# Side-chain swaps in a minibinder against a Deinococcus response regulator

A loop arginine supplied the only positively charged side chain in an otherwise largely nonpolar site. The target was a Deinococcus response regulator with CheY-like receiver and winged-helix DNA-binding domains.

Target sequence: MPPLGRVLVVDDEPQLLELLCLTLQINGYAVDAAPDGPRALALARTHTFDVAILDVVMSPWSGFDTAERLRELPQSPRILFLTGLHDQASTERGLELGEAYLTKPFRPAELLARLRAITAPSPDRSGRA

Starting 63-residue minibinder: SVEEMKEMVKKDLEEFAPYSPDVAENFEMFLKAESEGKLSEKEIRKFLQAILNQLKSIKAALQ

In silico complex, binder last:
């Protein structure tokens, strides 16, 4: 049974990371997790991901640094930020690098809606009126 | 047991619902997937444990 998409989740909070991955999996996504940017990049070099969900406050690379590196890959994922940083400058920076900027606490349904929009099938392709 | 873990989640969510809306929604998604037969027993236990772990983390942050 093919997944709706392949998602990379990057967050240095292990309990949140585990629960988020399980939630995406039961909603039909293939998921890999990384606790930081360097591990995320290593996974993305060996697997093609449709979407990367990134926290911003991480080390050694921020989510912004991580997104910049991921965007350089030949088959780069679309970027979605999920973070506790709310300020305007961070939000603007995130939207320069990615498709969406969601703040914690978040609604899983809202995150899933954004993923569906990114991974959605094309509109009906026939010449029907 | 799985039922004991579910009761623990329900009790924690009752007490901490305003602080854990993401976890409450994750639990509802889990219950739906379980009822649809989508989860093995191992996956059920793993999901419930992950929910309980996140609730413990939220409780600790509220102190």
């Amino acid at each position: 049974m093919p997944p709706l998409g392949r998602v990379l989740v990057v967050d240095d909070e292990p309990q949140l990371l585990e629960l988020l991955c399980l939630t995406l999996q039961i909603n039909g996504y293939a998921v890999d997790a990384a606790p930081d940017g360097p591990r995320a990049l290593a996974l993305a070099r060996t697997h093609t991901f449709d979407v990367a969900i990134l926290d911003v406050v991480m080390s050694p690379w921020s989510g912004f640094d991580t997104a910049e590196r991921l965007r350089e890959l030949p088959q780069s994922p679309r970027i979605l930020f999920l973070t506790g940083l709310h300020d305007q400058a961070s939000t603007e920076r995130g939207l320069e690098l990615g498709e969406a900027y969601l703040t914690k606490p978040f609604r899983p349904a809202e995150l899933l809606a954004r993923l569906r929009a990114i991974t959605a099938p094309s509109p009906d392709r026939s010449g029907r009126a | 047991s799985v039922e004991e873990m579910k009761e623990m989640v329900k009790k924690d969510l009752e007490e901490f619902a305003p602080y854990s809306p993401d976890v409450a929604e994750n639990f509802e998604m889990f219950l739906k997937a379980e009822s649809e037969g989508k989860l093995s027993e191992k996956e059920i236990r793993k999901f419930l444990q992950a929910i309980l772990n996140q609730l413990k983390s939220i409780k600790a942050a509220l102190q």

Binder helix 2 lay against that arginine, target Arg107, while helix 3 covered target Leu16, Leu19 and Leu22. All structures and binding outcomes were computed, not measured. Each design was compared with its parent, the best design up to that point, and swaps always name binder residues.

## 1. Asp22→Gly

Asp22→Gly left the binder about as sticky in the prediction. Aspartate had rested against target Pro108, whereas glycine only grazed that region, suggesting that the aspartate contributed little. The parent stayed.

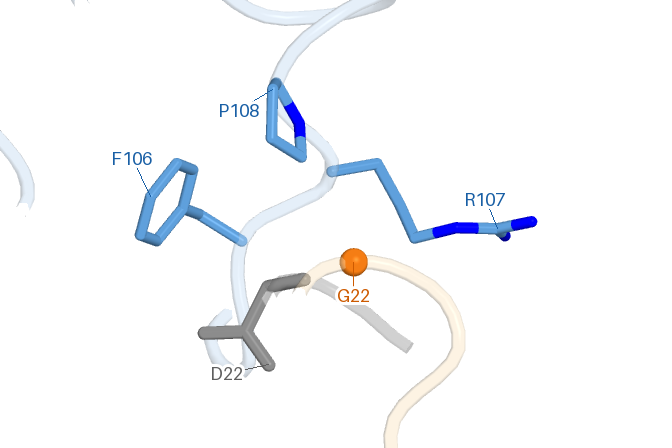
Asp22→Gly beside target Phe106, Arg107 and Pro108, with the old residue gray, the new orange and the target's residues blue. The close-ups each come from a single predicted structure, whose polar contacts are dashed; the text follows the consensus of the predictions, so the two can differ.

## 2. Pro18→Glu/Ser20→Ala/Asp22→Thr/Lys56→Glu

The computed verdict on these four swaps was reduced binding. Only binder Asp22 had held a steady contact, with target Pro108. The variant could not be placed reliably, leaving the loss unexplained, and it was dropped.

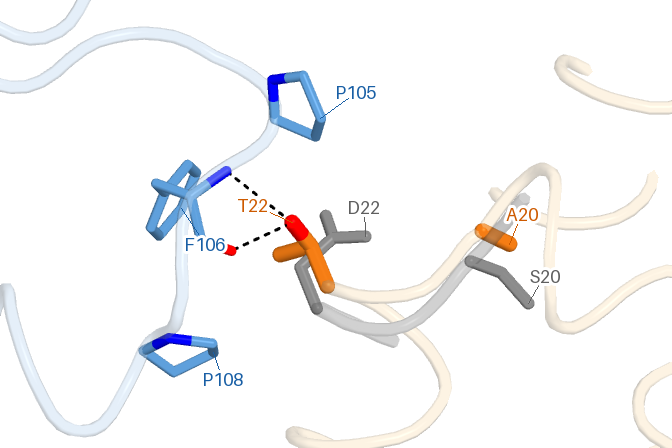
Asp22→Thr/Ser20→Ala near target Pro105, Phe106 and Pro108.

## 3. Ala33→Val/Phe47→Ile

This pair brought a large predicted impairment and was discarded. Binder Phe47 had nestled among target Leu19, Leu22, Thr23 and Ile26, and binder Ala33 had brushed the last of these. Shorter, branched isoleucine may have filled that patch poorly, but no dependable pose emerged and neither swap was isolated.

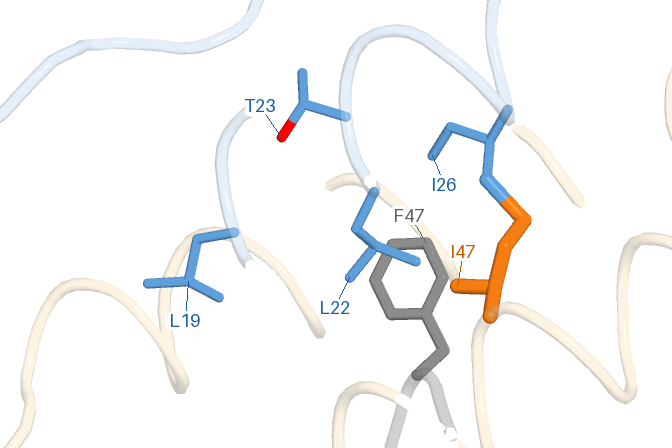
Phe47→Ile with target Leu19, Leu22, Thr23 and Ile26.

## 4. Phe30→Tyr/Phe47→Ile/Ala50→Glu/Ile51→Val

These swaps rendered the modelled binder far less sticky, with an uncertain pose, so the parent stayed. Binder Ala50 had sat against target Glu18 and Leu19. A glutamate there might have repelled the target's acid, compounding any cost of removing the binder's Phe47 ring.

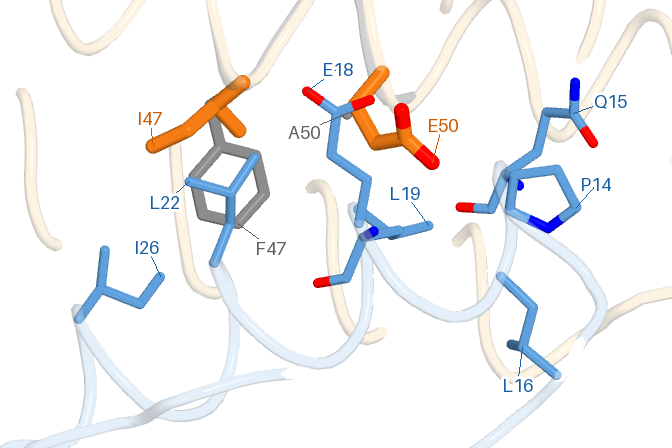
Phe47→Ile/Ala50→Glu laid onto the parent's pose, near target Glu18, Leu19, Leu22 and Ile26.

## 5. Lys46→Thr/Phe47→Leu

The predicted verdict on this pair was greatly reduced binding, and it was dropped. Both original side chains had leaned on target Leu22. Shortening them together plausibly uncovered that leucine, though there was no reliable pose to check.

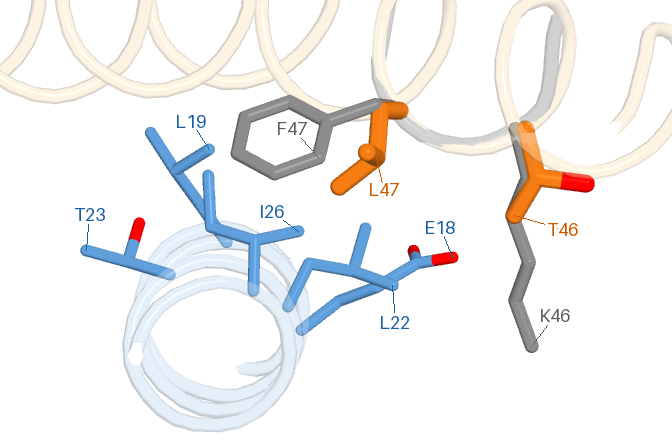
Lys46→Thr/Phe47→Leu laid onto the parent's pose, near target Leu19, Leu22, Thr23 and Ile26.

## 6. Gln54→Leu

Gln54→Leu was a predicted impairment and was not kept. Glutamine had hydrogen-bonded to the backbone of target Leu16 and lain against Leu16 and Leu19. Leucine cannot form that bond and scarcely reached either residue, so hydrophobicity without fit was apparently not enough.

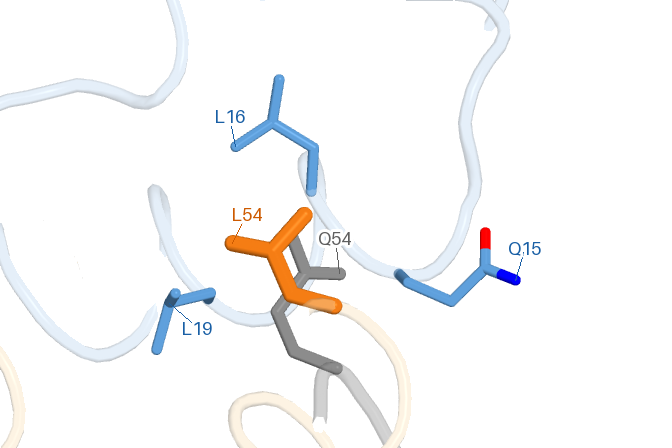
Gln54→Leu beside target Gln15, Leu16 and Leu19.

## 7. Asp22→Tyr/Ala33→Phe/Lys46→Trp/Ala50→Tyr

These four aromatic swaps made the binder far less sticky in the prediction and were discarded. No trustworthy pose resulted. Crowding was one possible cause, particularly where the binder's small Ala50 had already met target Glu18 and Leu19.

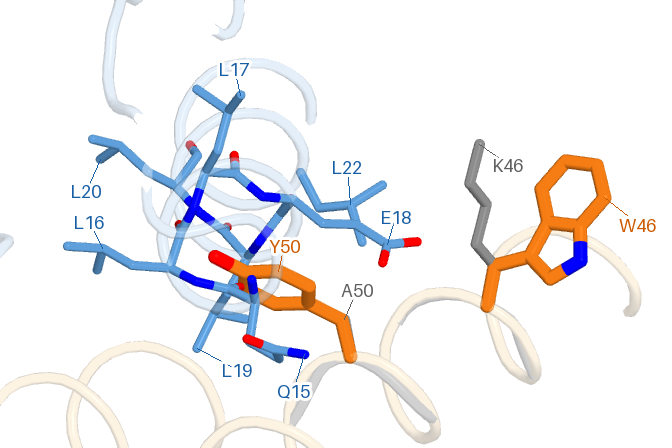
Lys46→Trp/Ala50→Tyr laid onto the parent's pose, near target Gln15, Glu18, Leu19 and Leu22.

## 8. Lys38→Arg

The computed verdict on Lys38→Arg was improved binding. Lysine in this binder loop had made no lasting contact, whereas arginine hydrogen-bonded to the backbone of target Ile26. Its longer reach and multiple donors probably secured the edge of the interface. This design became the parent.

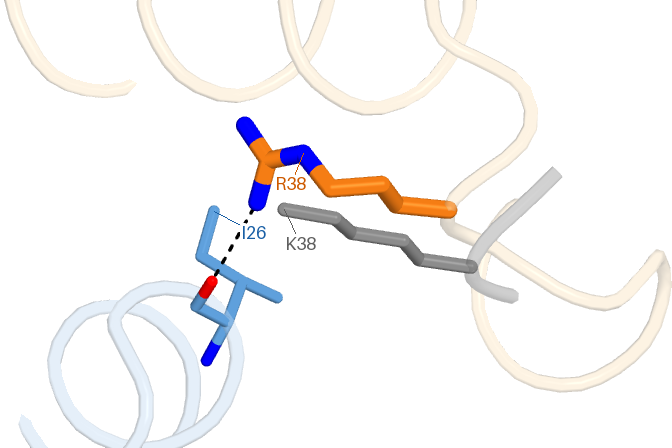
Lys38→Arg beside target Ile26.

## 9. Ile51→Met/Gln54→Tyr

This pair was a predicted wash, and the parent stayed. Methionine loosened the contact that isoleucine had made with target Leu19. Tyrosine gave up glutamine's backbone hydrogen bond but lay across target Gln15, Leu16 and Leu19, perhaps compensating through coverage that leucine had not provided in design 6.

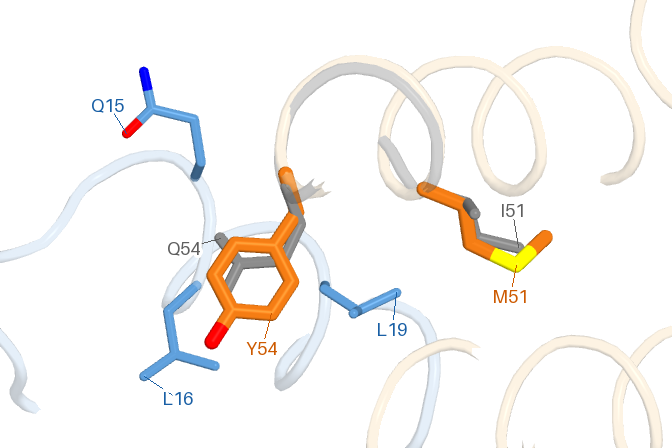
Ile51→Met/Gln54→Tyr with target Gln15, Leu16 and Leu19.

## 10. Asp22→Thr/Asn26→Ile

These swaps rendered the modelled binder far stickier. Threonine kept aspartate's contacts with target Phe106 and Pro108 and added a hydrogen bond to the Phe106 backbone. Isoleucine lost asparagine's hydrogen bond to target Thr23 but still touched target Leu19 and Pro108.

Burying a charge or an amide means stripping away water, so both replacements plausibly suited this nonpolar surface better. Their shares of the gain were not separated, and both passed into the new parent.

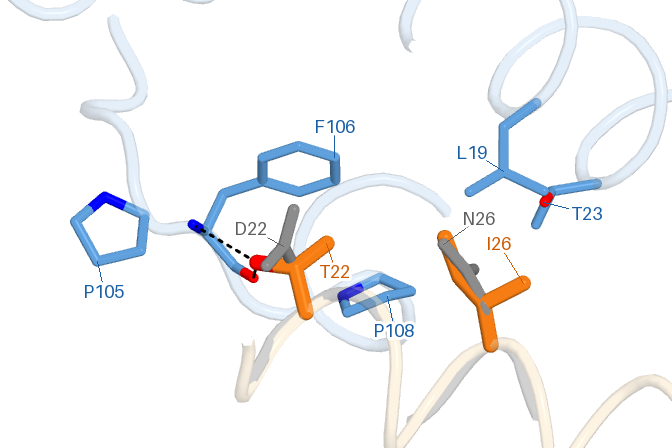
Asp22→Thr/Asn26→Ile near target Leu19, Thr23, Phe106 and Pro108.

## 11. Glu25→Leu/Ile26→Phe/Met29→Phe/Phe30→Leu

This set brought a large predicted impairment and was dropped. Binder Phe26 reached more target residues than isoleucine had, but position 25 lost its salt bridge to target Arg107, and binder positions 22, 25 and 38 lost their hydrogen bonds to the target backbone. Extra bulk may have shifted the binder, at a cost that a new salt bridge from binder Glu28 did not offset.

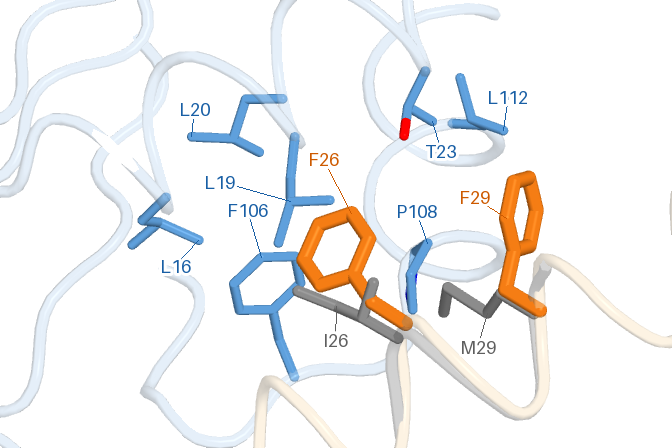
Ile26→Phe/Met29→Phe near target Leu19, Phe106, Pro108 and Leu112, with the parent laid onto the new pose.

## 12. Phe47→Tyr

The predicted verdict on Phe47→Tyr was reduced binding, so phenylalanine stayed. Tyrosine met the same four target residues and added a hydrogen bond to target Thr23, so contacts alone did not explain the loss. Burying the hydroxyl may have cost more than the bond returned.

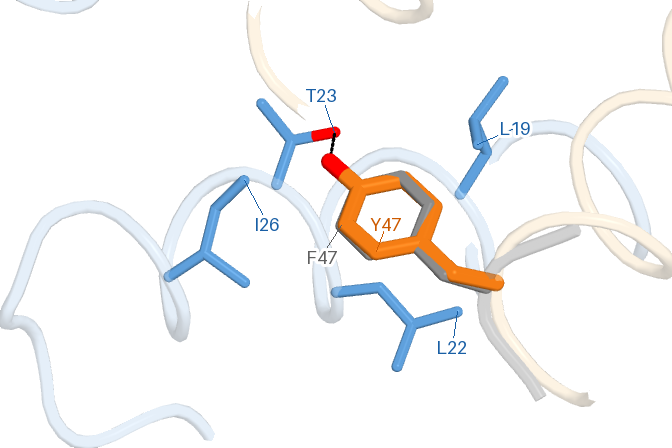
Phe47→Tyr among target Leu19, Leu22, Thr23 and Ile26.

## 13. Pro18→Glu/Gln54→Tyr

These swaps left the modelled binder about as sticky and were not kept. Binder position 18 had no steady target contact in either form. Tyrosine again covered target Gln15, Leu16 and Leu19 without glutamine's hydrogen bond, consistent with design 9.

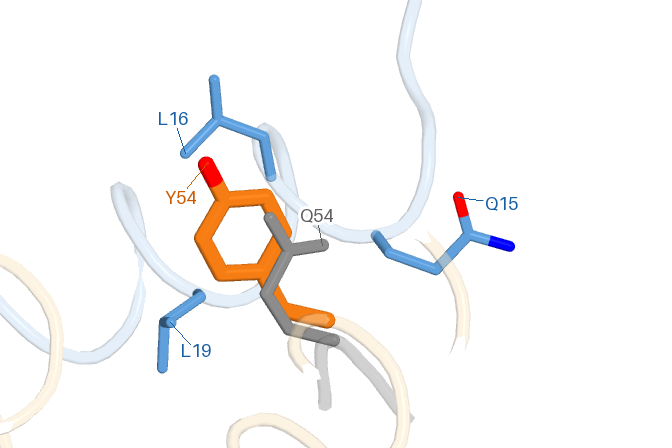
Gln54→Tyr beside target Gln15, Leu16 and Leu19.

## 14. Thr22→Ser/Leu48→Ile

This pair came out as a computed wash, leaving the parent in place. Serine preserved threonine's contacts, including the bond to the target Phe106 backbone, suggesting that the hydroxyl mattered more than the methyl. Binder position 48 made no lasting target contact before or after.

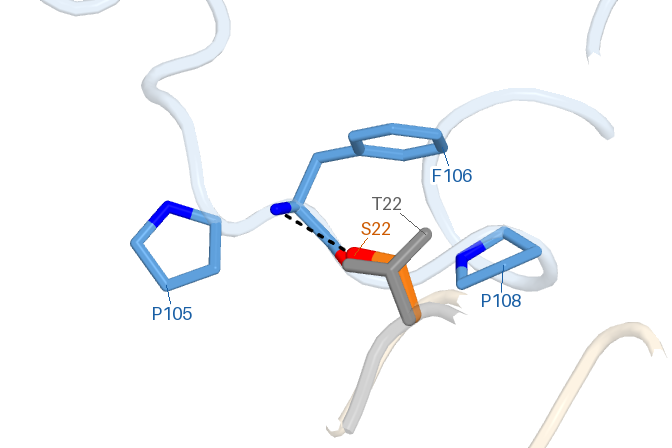
Thr22→Ser with target Pro105, Phe106 and Pro108.

## 15. Glu25→Asn/Phe30→Tyr

The computed verdict on this pair was greatly reduced binding, and it was discarded. Shorter, neutral asparagine bonded to the target Phe106 backbone but lost glutamate's salt bridge to target Arg107 and hydrogen bond to the Ala109 backbone. Binder position 30 lost its faint contact with target Ile26. As in design 11, removing glutamate was a likely cause, though never tested alone.

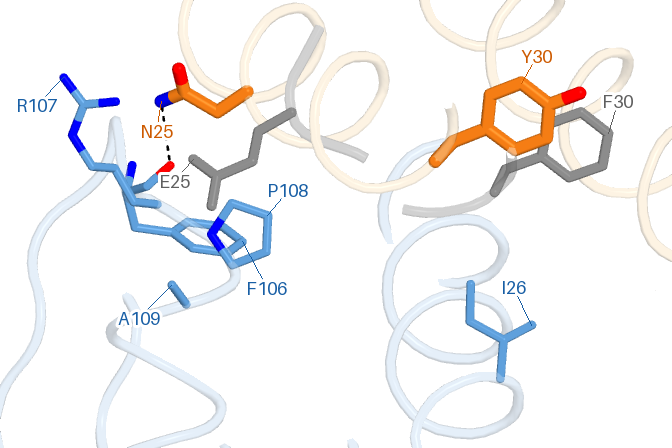
Glu25→Asn/Phe30→Tyr near target Ile26, Phe106, Arg107 and Ala109.

## 16. Phe47→Met

Phe47→Met was a predicted wash, so the parent stayed. Methionine retained target Leu19, Leu22 and Thr23 but lost target Ile26, which binder Leu39 picked up. A long, flexible, nonpolar chain could apparently stand in for the ring.

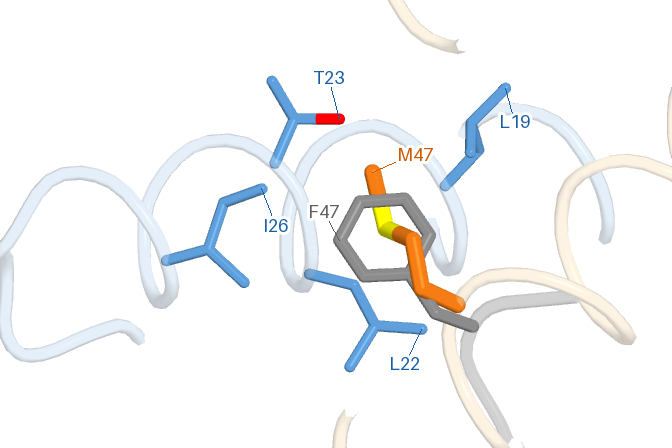
Phe47→Met with target Leu19, Leu22, Thr23 and Ile26.

## 17. Pro18→Glu/Ser20→Ala/Ser40→Asn/Ser57→Val

These swaps made the binder stickier in the prediction, and all four were kept. Binder Val57 settled against target Gln15, which serine had only skimmed, while the other three positions made no steady target contact. The longer footprint of helix 3 may have helped, although effects on the binder's own fold could not be excluded.

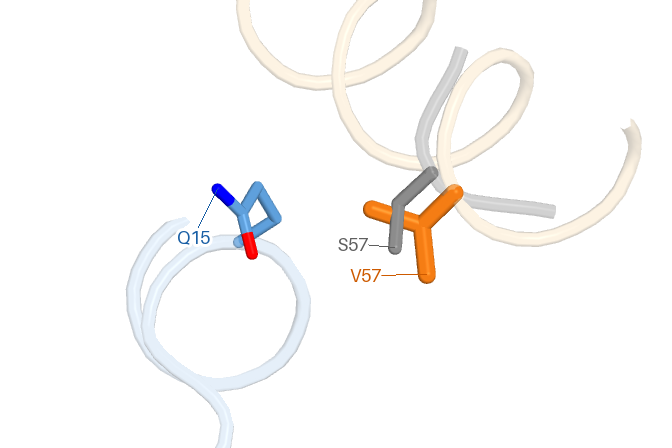
Ser57→Val beside target Gln15.

## What the predictions favored

Design 17 was the best overall, with a confidently modelled interface and far better predicted binding than the start. It carried Pro18→Glu/Ser20→Ala/Asp22→Thr/Asn26→Ile/Lys38→Arg/Ser40→Asn/Ser57→Val.

Final sequence: SVEEMKEMVKKDLEEFAEYAPTVAEIFEMFLKAESEGRLNEKEIRKFLQAILNQLKVIKAALQ

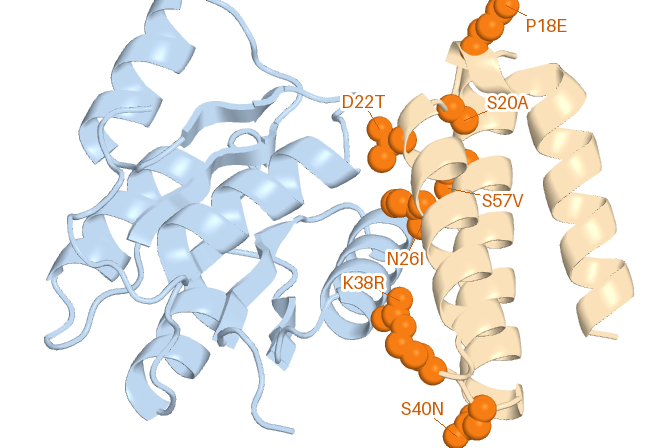
The final complex, with the target pale blue, the binder pale orange and side chains that differ from the start as orange spheres.

On binder helix 2, the predictions favored a small hydroxyl side chain at 22 for the target Phe106 backbone, glutamate at 25 for target Arg107, and medium-sized nonpolar residues at 26 and 29 around target Pro108. In the following loop, they favored arginine at 38, reaching the target Ile26 backbone.

On helix 3, they favored phenylalanine or methionine at 47 over target Leu19 and Leu22, glutamine or tyrosine at 54 against target Leu16, and possibly valine at 57. Binder Lys46 and Ala50 remained as they began.

The clearest binder residues to avoid were tyrosine at 47 and leucine at 54. Combined swaps argued more tentatively against losing the acid at 25, putting isoleucine or leucine at 47, enlarging position 50, or crowding the interface with several new rings.